Researcher: The target is a nitroreductase from Actinomycetes. Its site is a surface of helices, loops and a short stretch of strand, and the binder is a nanobody.

Target sequence: MGNVDFSERARSRYPGGRPTEEALGIQRRFMRVIERGLAPFAIVLETRGRTSGATRRVPLVMVRRRGIRYVVSMLGPDVGWVRNVHAADGRAAIIRRRREEVVLSEVPVPERPPILRRYLLIALGARPHMKVHWNSPLRDFERVAGDYPVFRVDRATP

Starting nanobody: QVQLVESGGGLVQAGGSLRLSCAASGSLSLFDEVGWYRQAPGKQREVVATSIGSVFTDYADSVKGRFTISRDNDKNTVDLQMNNLKPEDTADYYCRAIRFDFGGLFDSYWGQGTQVTVSS

Structure prediction before any mutation:
């Protein structure tokens, strides 16, 4: 029962890249911990739903590399928060202890490999879901970089 | 890749106490949430108490003030102290460990359960 079996079992809880009601309940409990600043590397991303207009919140890992903050979609481009970010021209908010308004800018594919490798070093739960191993050379990340959107996170200016 | 084994269930009179214990075959520190669920006959399984990280605990409203969850990462156990038991606490009790795969995914492991019966 290798990494493939583990990944397939985990994905069955997220048909179409959407969390089940059970998964949403688990997320809500964990988001309360993140919002108190008690979970290292985790943030709550707040976006506006493109169809409903309602506030949507999802927990994500945020990585830092050379002083720049990044978030990654380990499920690929076809997920709600990525679509919401694109519809809002990158505008979103990050919540840990306080709410920070941010702009998310998609990183070009050739620049993603070192960020994705650092992400996998930190985001242990993402490892079984990505098509590359955390200790792989950057060349292997280059082959899969197009599958995983990466966003640079900057403070929004008025 | 963890096995969870519950113990401590049984028959107890209303007002009494029981302590449930869940032993894990591997390190519980690798999990983001460890907790107890229960299922009464004919009902859906519901969360009873959870320990999230080392710092946050959450309880169902119906058990607040009566039940206490504790986690011991050195012994790889998570216990549920149940005081002032009521007949409505009668259920199968299950231990669960969850690793949260940020971005909306999770993986979890269940124990096989232990029966608690509270007589009036």
């Amino acid at each position: 029962m290798g990494n493939v079996d583990f990944s397939e079992r985990a994905r069955s809880r997220y048909p179409g890249g959407r969390p089940t009601e059970e998964a949403l309940g688990i997320q809500r409990r964990f988001m309360r911990v993140i919002e108190r600043g008690l979970a290292p590397f985790a943030i709550v991303l707040e976006t506006r739903g493109r169809t409903s207009g309602a506030t949507r919140r999802v927990p994500l890992v945020m990585v830092r590399r050379r002083g720049i903050r990044y978030v990654v979609s380990m499920l690929g481009p076809d997920v709600g928060w990525v679509r919401n970010v694109h519809a809002a021209d990158g505008r979103a908010a990050i919540i840990r202890r306080r709410r920070e308004e941010v702009v998310l800018s998609e990183v070009p594919v050739p620049e993603r490999p070192p960020i994705l490798r650092r992400y996998l070093l930190i985001a242990l739960g993402a490892r079984p879901h990505m098509k590359v191993h955390w200790n792989s050379p950057l060349r292997d990340f280059e082959r899969v970089a197009g599958d995983y959107p990466v966003f640079r996170v900057d403070r929004a200016t008025p | 890749q963890v096995q969870l084994v519950e113990s401590g269930g049984g028959l107890v009179q209303a007002g009494g106490s029981l302590r449930l214990s869940c032993a894990a075959s591997g390190s519980l520190s690798l999990f983001d949430e460890v907790g107890w669920y229960r299922q009464a006959p004919g009902k859906q399984r519901e969360v009873v108490a959870t320990s999230i990280g080392s710092v946050f605990t959450d309880y169902a409203d119906s058990v607040k003030g009566r039940f206490t969850i504790s986690r011991d990462n050195d012994k790889n156990t998570v216990d549920l102290q149940m005081n002032n038991l009521k007949p409505e606490d009668t259920a199968d009790y299950y231990c669960r460990a969850i690793r949260f795969d940020f971005g909306g995914l999770f993986d979890s492991y269940w124990g096989q359960g232990t029966q608690v019966t509270v007589s009036s």

Modeller: All structures and binding outcomes here are computed, not measured. Numbering runs sequentially along each chain, without an antibody scheme. Each step makes substitutions in the running best nanobody and is compared with it.

Researcher: What happens with Ile52 to Leu and Ser54 to Arg in CDR2, plus Gly103 to Glu in CDR3?

Modeller: They are predicted to improve binding greatly, and all carry forward. Gly103 only grazed the target. Glu103 pairs its backbone with target Pro59 and hydrogen-bonds to Ser73, Trp81 and the Met74 backbone. Filling that polar niche plausibly matters most, though it isn't isolated. Leu52 loses target Phe30, and Arg54 finds no lasting partner.

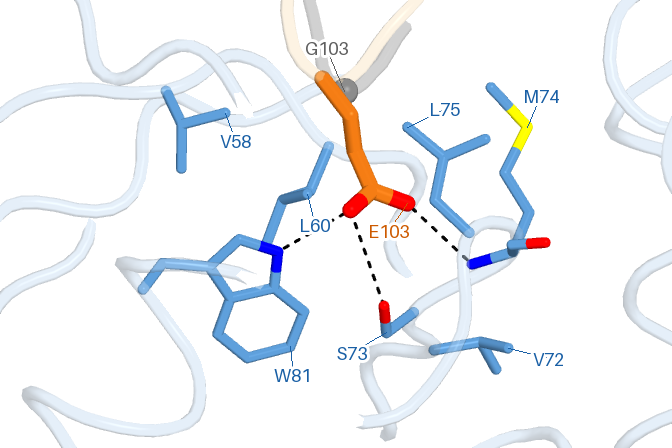
Gly103 to Glu, with old in gray, new in orange, and target residues including Ser73, Met74 and Trp81 in blue. Each close-up shows one of several predicted models, with close polar atoms joined by dashes; the discussion ignores those that don't recur across predictions.

Researcher: And Asp32 to Asn in CDR1, with Gly104 to Asp and Asp107 to Tyr in CDR3?

Modeller: This step is predicted to impair binding severely. The original residues made little contact, and the variant cannot be placed reliably, so the cause is unclear.

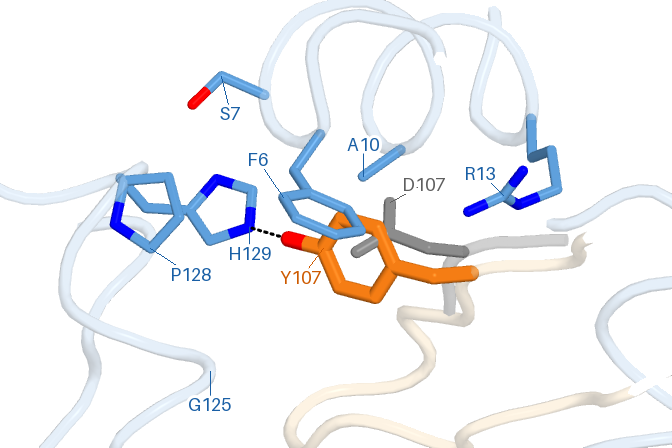
Asp107 to Tyr, with target Arg13, Pro128 and His129.

Researcher: What about Gly53 to Phe in CDR2, with Phe100 to Asp and Gly104 to Asp in CDR3?

Modeller: These are predicted to impair binding sharply. Binder Phe100 lay against target Ile26, Arg29 and Phe30, and a carboxylate probably suits that largely greasy patch poorly. No dependable bound arrangement emerges to check this.

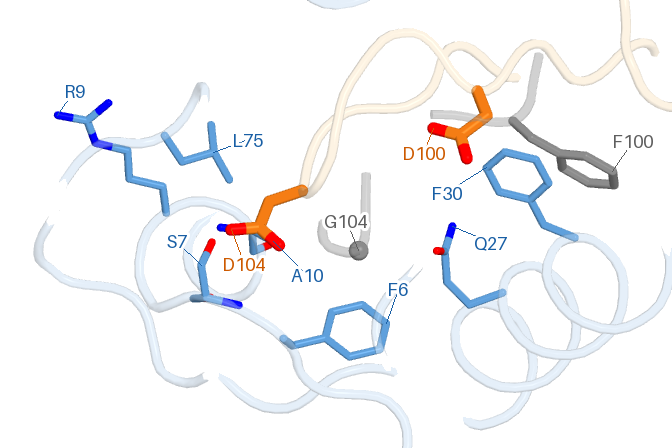
Phe100 to Asp and Gly104 to Asp, laid onto the earlier pose, with target Gln27 and Phe30.

Researcher: Leu52 to Phe, with Gly104 to Arg and Phe106 to Tyr in CDR3?

Modeller: Predicted binding is greatly impaired. Phe52 trades target Arg29 for Phe30 and Ala39, Arg104 engages Tyr14 and Gln27 more closely, and Tyr106 loses a backbone hydrogen bond to Arg13. Those changes don't explain so large a drop.

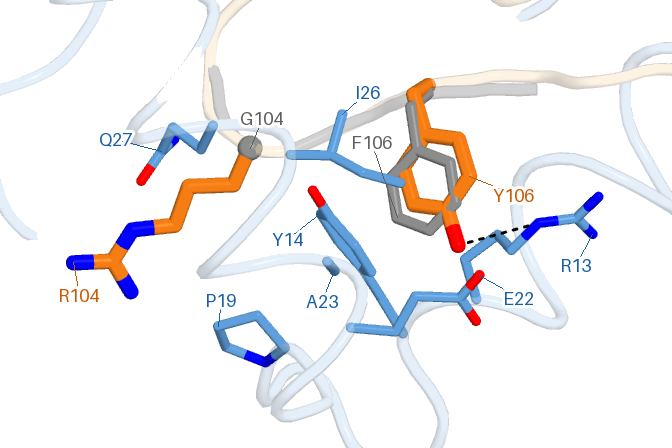
Phe106 to Tyr and Gly104 to Arg, with target Arg13, Tyr14 and Ile26.

Researcher: How about Glu33 to Asp in CDR1, with Leu52 to Gly and Phe56 to Val in CDR2?

Modeller: Together they are predicted to impair binding. Asp33 keeps the salt bridge to target Arg29, and Val56 still reaches Arg36. Gly52, however, gives up most of leucine's contact with target Arg29 and Val33, so lost hydrophobic cover may contribute.

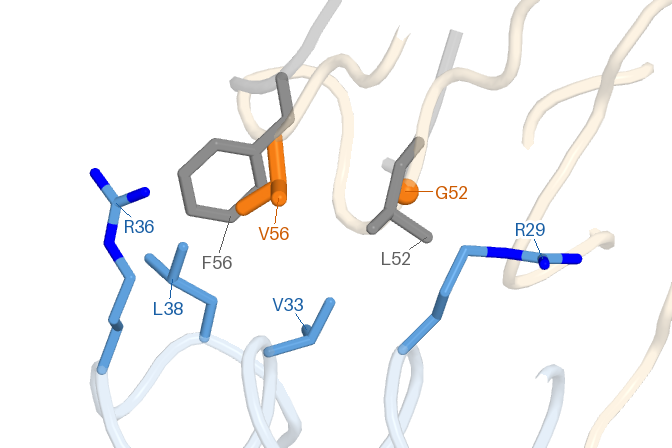
Phe56 to Val and Leu52 to Gly, with target Arg29, Val33 and Arg36.

Researcher: And Glu103 to Tyr, Gly104 to Asp and Leu105 to Arg, all in CDR3?

Modeller: That is predicted to impair binding heavily. The variant has no trustworthy placement. It removes the glutamate that bonded to target Ser73 and Trp81, and puts a charge where leucine met Ala10, Leu75 and His129. Either could be costly.

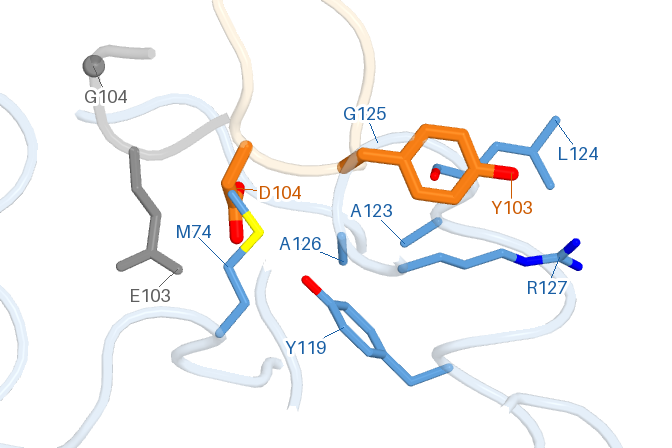
Glu103 to Tyr and Gly104 to Asp, laid onto the earlier pose, with target Met74, Tyr119 and Gly125.

Researcher: What of Thr50 to Val in CDR2, with Asp101 to Ala and Gly104 to Asp in CDR3?

Modeller: This set is predicted to improve binding and becomes the running best. The nanobody shifts: Asp104 meets target Pro19, Val50 brushes Arg29, and binder Phe100 reaches Gln27 and Pro59. Ala101 stays against target Gly125, perhaps sparing the cost of burying a charge. Asp104 also appeared in three poor variants, so its company evidently matters.

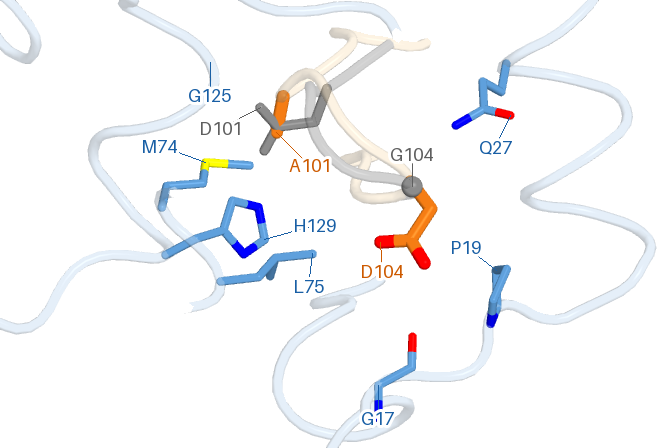
Gly104 to Asp and Asp101 to Ala, with target Pro19 and Gly125.

Researcher: Asp32 to Gly and Phe100 to Ala, with Ser108 to Asn in CDR3?

Modeller: They are predicted to impair binding greatly. Positions 32 and 100 both leaned on target Phe30 and now only skim it, while 108 remains peripheral. Uncovering that aromatic ring is a likely cost.

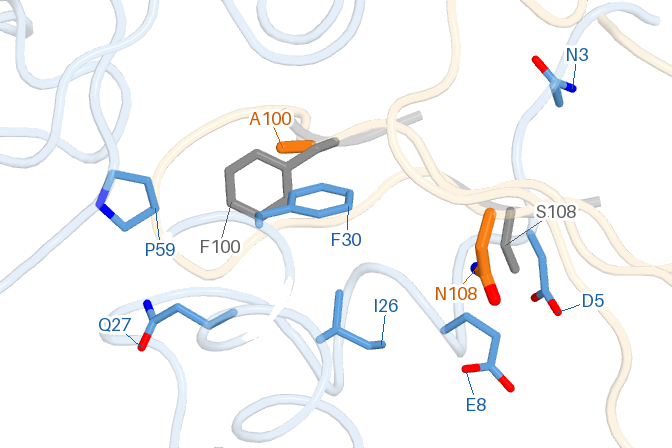
Phe100 to Ala and Ser108 to Asn, with target Glu8, Phe30 and Pro59.

Researcher: What follows from Phe56 to Asn, Phe106 to Tyr and Ser108 to Asp?

Modeller: Predicted binding is essentially unchanged, so the running best stands. Asn56 exchanges ring contacts with target Val33 and Arg36 for a hydrogen bond to Arg36, possibly an even trade. Tyr106 keeps target Ala23 and Ile26, and Asp108 has no stable partner.

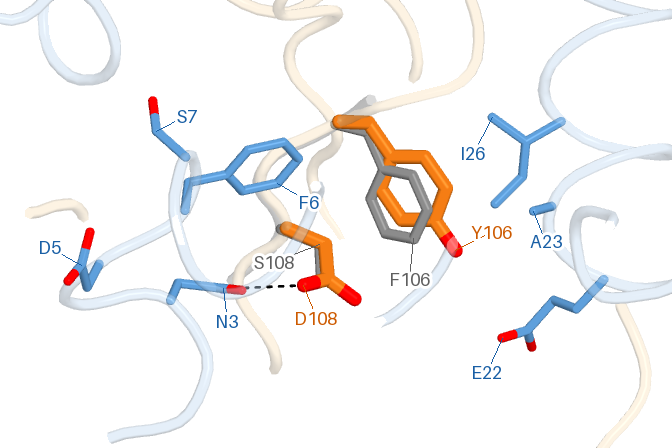
Phe106 to Tyr and Ser108 to Asp, with target Asp5, Ala23 and Ile26.

Researcher: And Gly53 to Phe, Leu105 to Val and Asp107 to Tyr?

Modeller: These are predicted to improve binding, and all are kept. In a shifted pose, Phe53 covers target Phe30, Val33, Ile34 and Ala39, a hydrophobic patch that glycine left alone. Tyr107 keeps a hydrogen bond to target His129 and adds Pro128. These gains may outweigh Val105's retreat from target Met74 and Leu75.

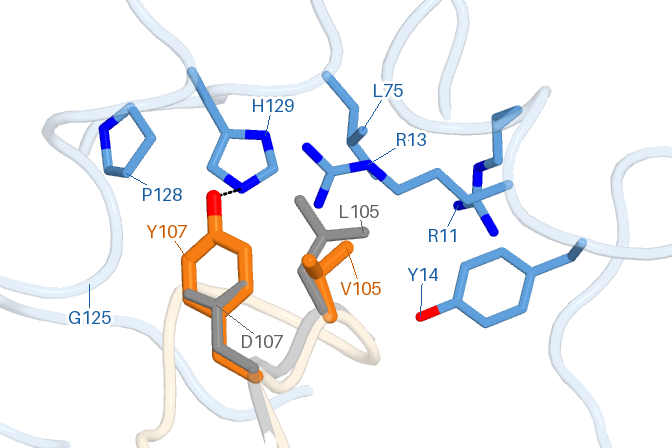
Asp107 to Tyr and Leu105 to Val, with target Leu75, Pro128 and His129.

Researcher: How do Ala101 to Ser and Phe106 to Tyr fare?

Modeller: The pair is predicted to impair binding. Ser101 gains a hydrogen bond to the target's Gly125 backbone, but Tyr106 loses Gln27 and Phe30. As the pose moves, binder residues 32, 33 and 52 also leave Phe30, which may cost more than the bond returns.

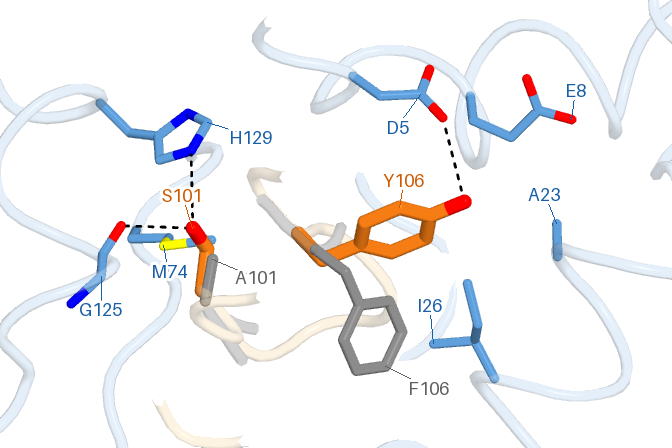
Phe106 to Tyr and Ala101 to Ser, with target Ile26, Met74 and Gly125.

Researcher: Phe100 to Pro and Tyr107 to Trp?

Modeller: This step is predicted to impair binding severely. Pro100 retains target Phe30 but loses the Pro59 to Val61 strand, and may constrain the loop. Trp107 gives up the hydrogen bond to target His129 and contacts the target's N-terminus.

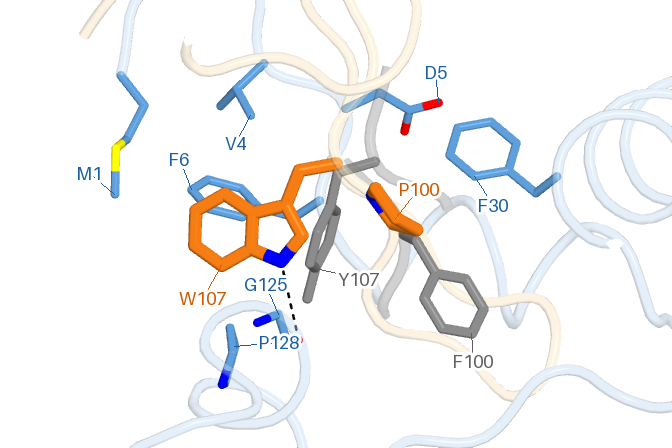
Tyr107 to Trp and Phe100 to Pro, with target Phe6, Phe30 and Pro128.

Researcher: What about Phe100 to Ile with Phe106 to Tyr?

Modeller: Binding is predicted to be impaired. Ile100 holds target Phe30 but misses the strand, suggesting that reach matters as well as hydrophobicity. Tyr106 again loses target Gln27 and Phe30, so either substitution could be responsible.

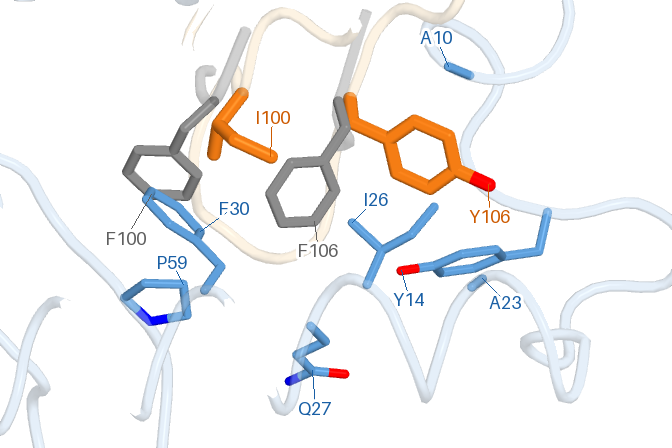
Phe106 to Tyr and Phe100 to Ile, with target Ile26, Phe30 and Pro59.

Researcher: And Phe102 to Trp with Val105 to Leu, both in CDR3?

Modeller: They are predicted to impair binding. Phe102 sat among target Met74, Leu75, Ala126 and His129. The larger Trp102 moves to Ala42 and the strand, possibly competing with binder Phe100, which loses target Leu60. Leu105 gains target Ala10 and Leu75.

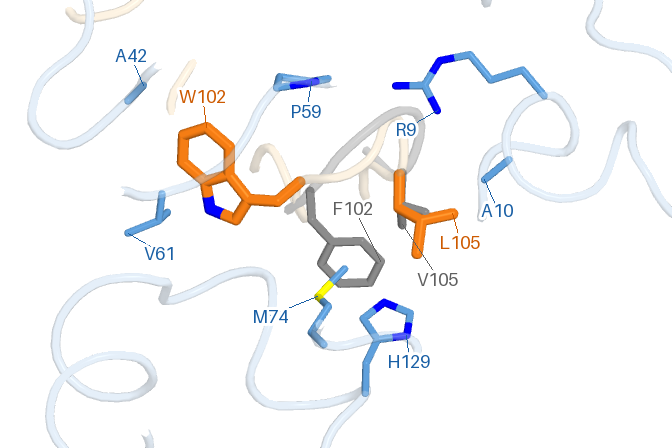
Phe102 to Trp and Val105 to Leu, with target Ala10, Ala42, Pro59 and Val61.

Researcher: Asp32 to Phe, Phe102 to Val and Asp104 to Val?

Modeller: The combination is predicted to impair binding. Phe32 adds target Ile26 and Arg29, but the pose shifts and binder residues 33, 52 and 53 come off Phe30, a plausible penalty. Val102 loses target Leu75, and Val104 swaps Pro19 for Gln27.

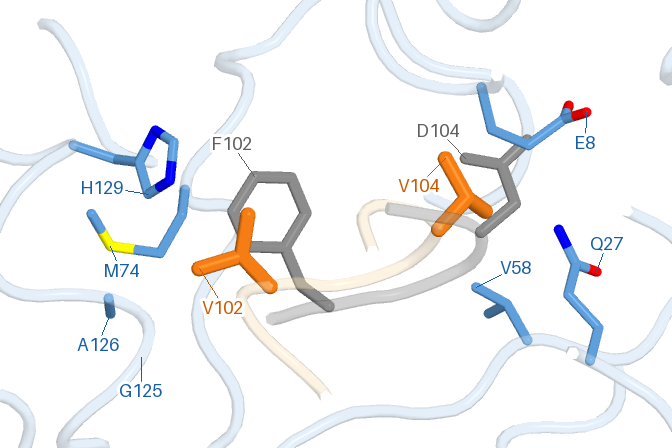
Phe102 to Val and Asp104 to Val, with target Gln27, Met74 and His129.

Researcher: What happens with Phe102 to Ser and Tyr107 to Asp?

Modeller: This pair is predicted to improve binding, giving a new running best. Asp107 forms a salt bridge with target Arg13 while still hydrogen-bonding to His129. Ser102 touches only target Met74, but binder Ala101 now reaches Met74 too, and Val105 meets both Met74 and Leu75. The small serine may make room for its neighbours.

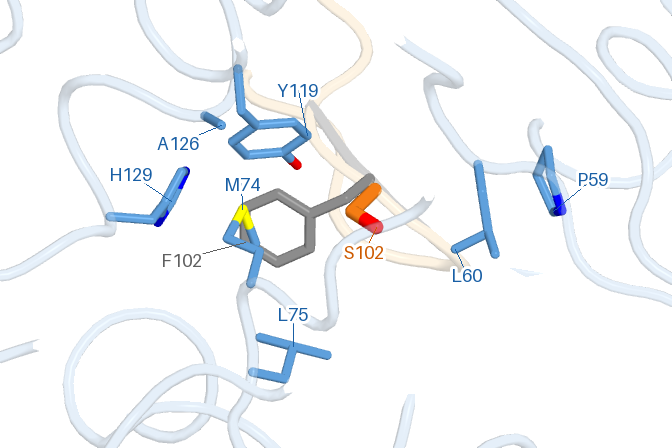
Phe102 to Ser, with target Met74, Leu75 and His129.

Researcher: And Leu30 to Met in CDR1, with Arg99 to Lys and Asp104 to Asn in CDR3?

Modeller: These are predicted to impair binding. Met30 loses a faint contact with target Leu124, Lys99 keeps Gly125, and Asn104 retains Tyr14 and Pro19 while adding a backbone hydrogen bond to Gln27. The contacts offer no clear explanation.

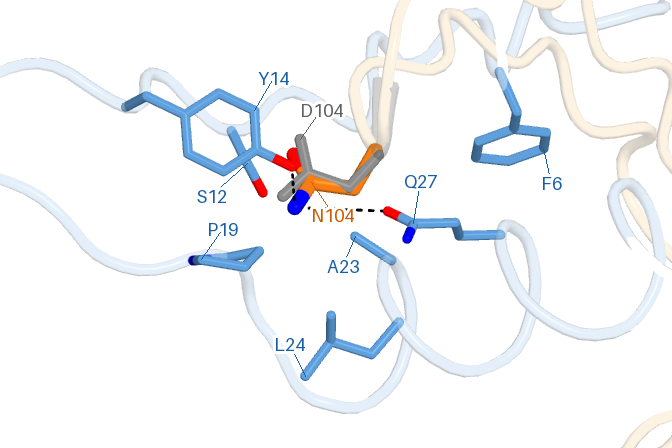
Asp104 to Asn, with target Tyr14, Pro19 and Gln27.

Researcher: Which design is best overall?

Modeller: The one combining Thr50 to Val, Ile52 to Leu, Gly53 to Phe, Ser54 to Arg, Asp101 to Ala, Phe102 to Ser, Gly103 to Glu, Gly104 to Asp and Leu105 to Val. Its interface is confidently modelled, and it is predicted to bind far better than the start.

Its sequence: QVQLVESGGGLVQAGGSLRLSCAASGSLSLFDEVGWYRQAPGKQREVVAVSLFRVFTDYADSVKGRFTISRDNDKNTVDLQMNNLKPEDTADYYCRAIRFASEDVFDSYWGQGTQVTVSS

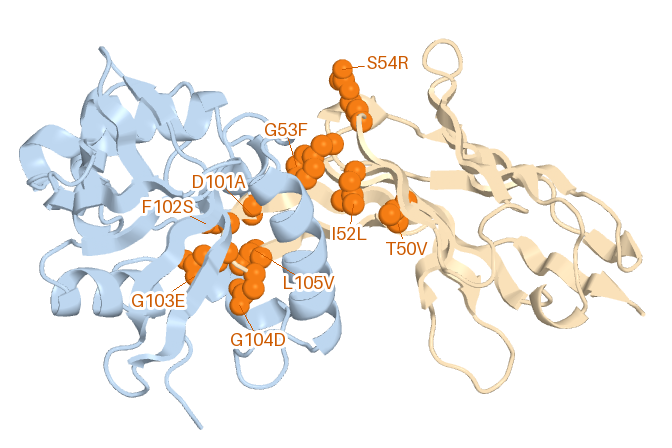
The whole final complex, target in pale blue and binder in pale orange, with side chains that differ from the start as orange spheres.

Researcher: So what does this target want from a binder?

Modeller: Substitutions came in groups, so individual preferences are inferences. The predictions favor hydrophobic cover of the target helix around Phe30, supplied by binder Leu52, Phe53, Phe100 and Phe106, with Phe100 also reaching the strand. Around that core they favor acidic binder residues: Glu103 bonding to target Trp81, Glu33 paired with Arg29, and Asp107 with Arg13 and His129. Compact side chains at binder positions 101, 102 and 105 suit the surface around target Met74.

They argue against replacing binder Phe100 or Glu103, putting arginine at 104 or 105, or pulling contacts away from target Phe30. Tyrosine at binder position 106 never features in a predicted improvement.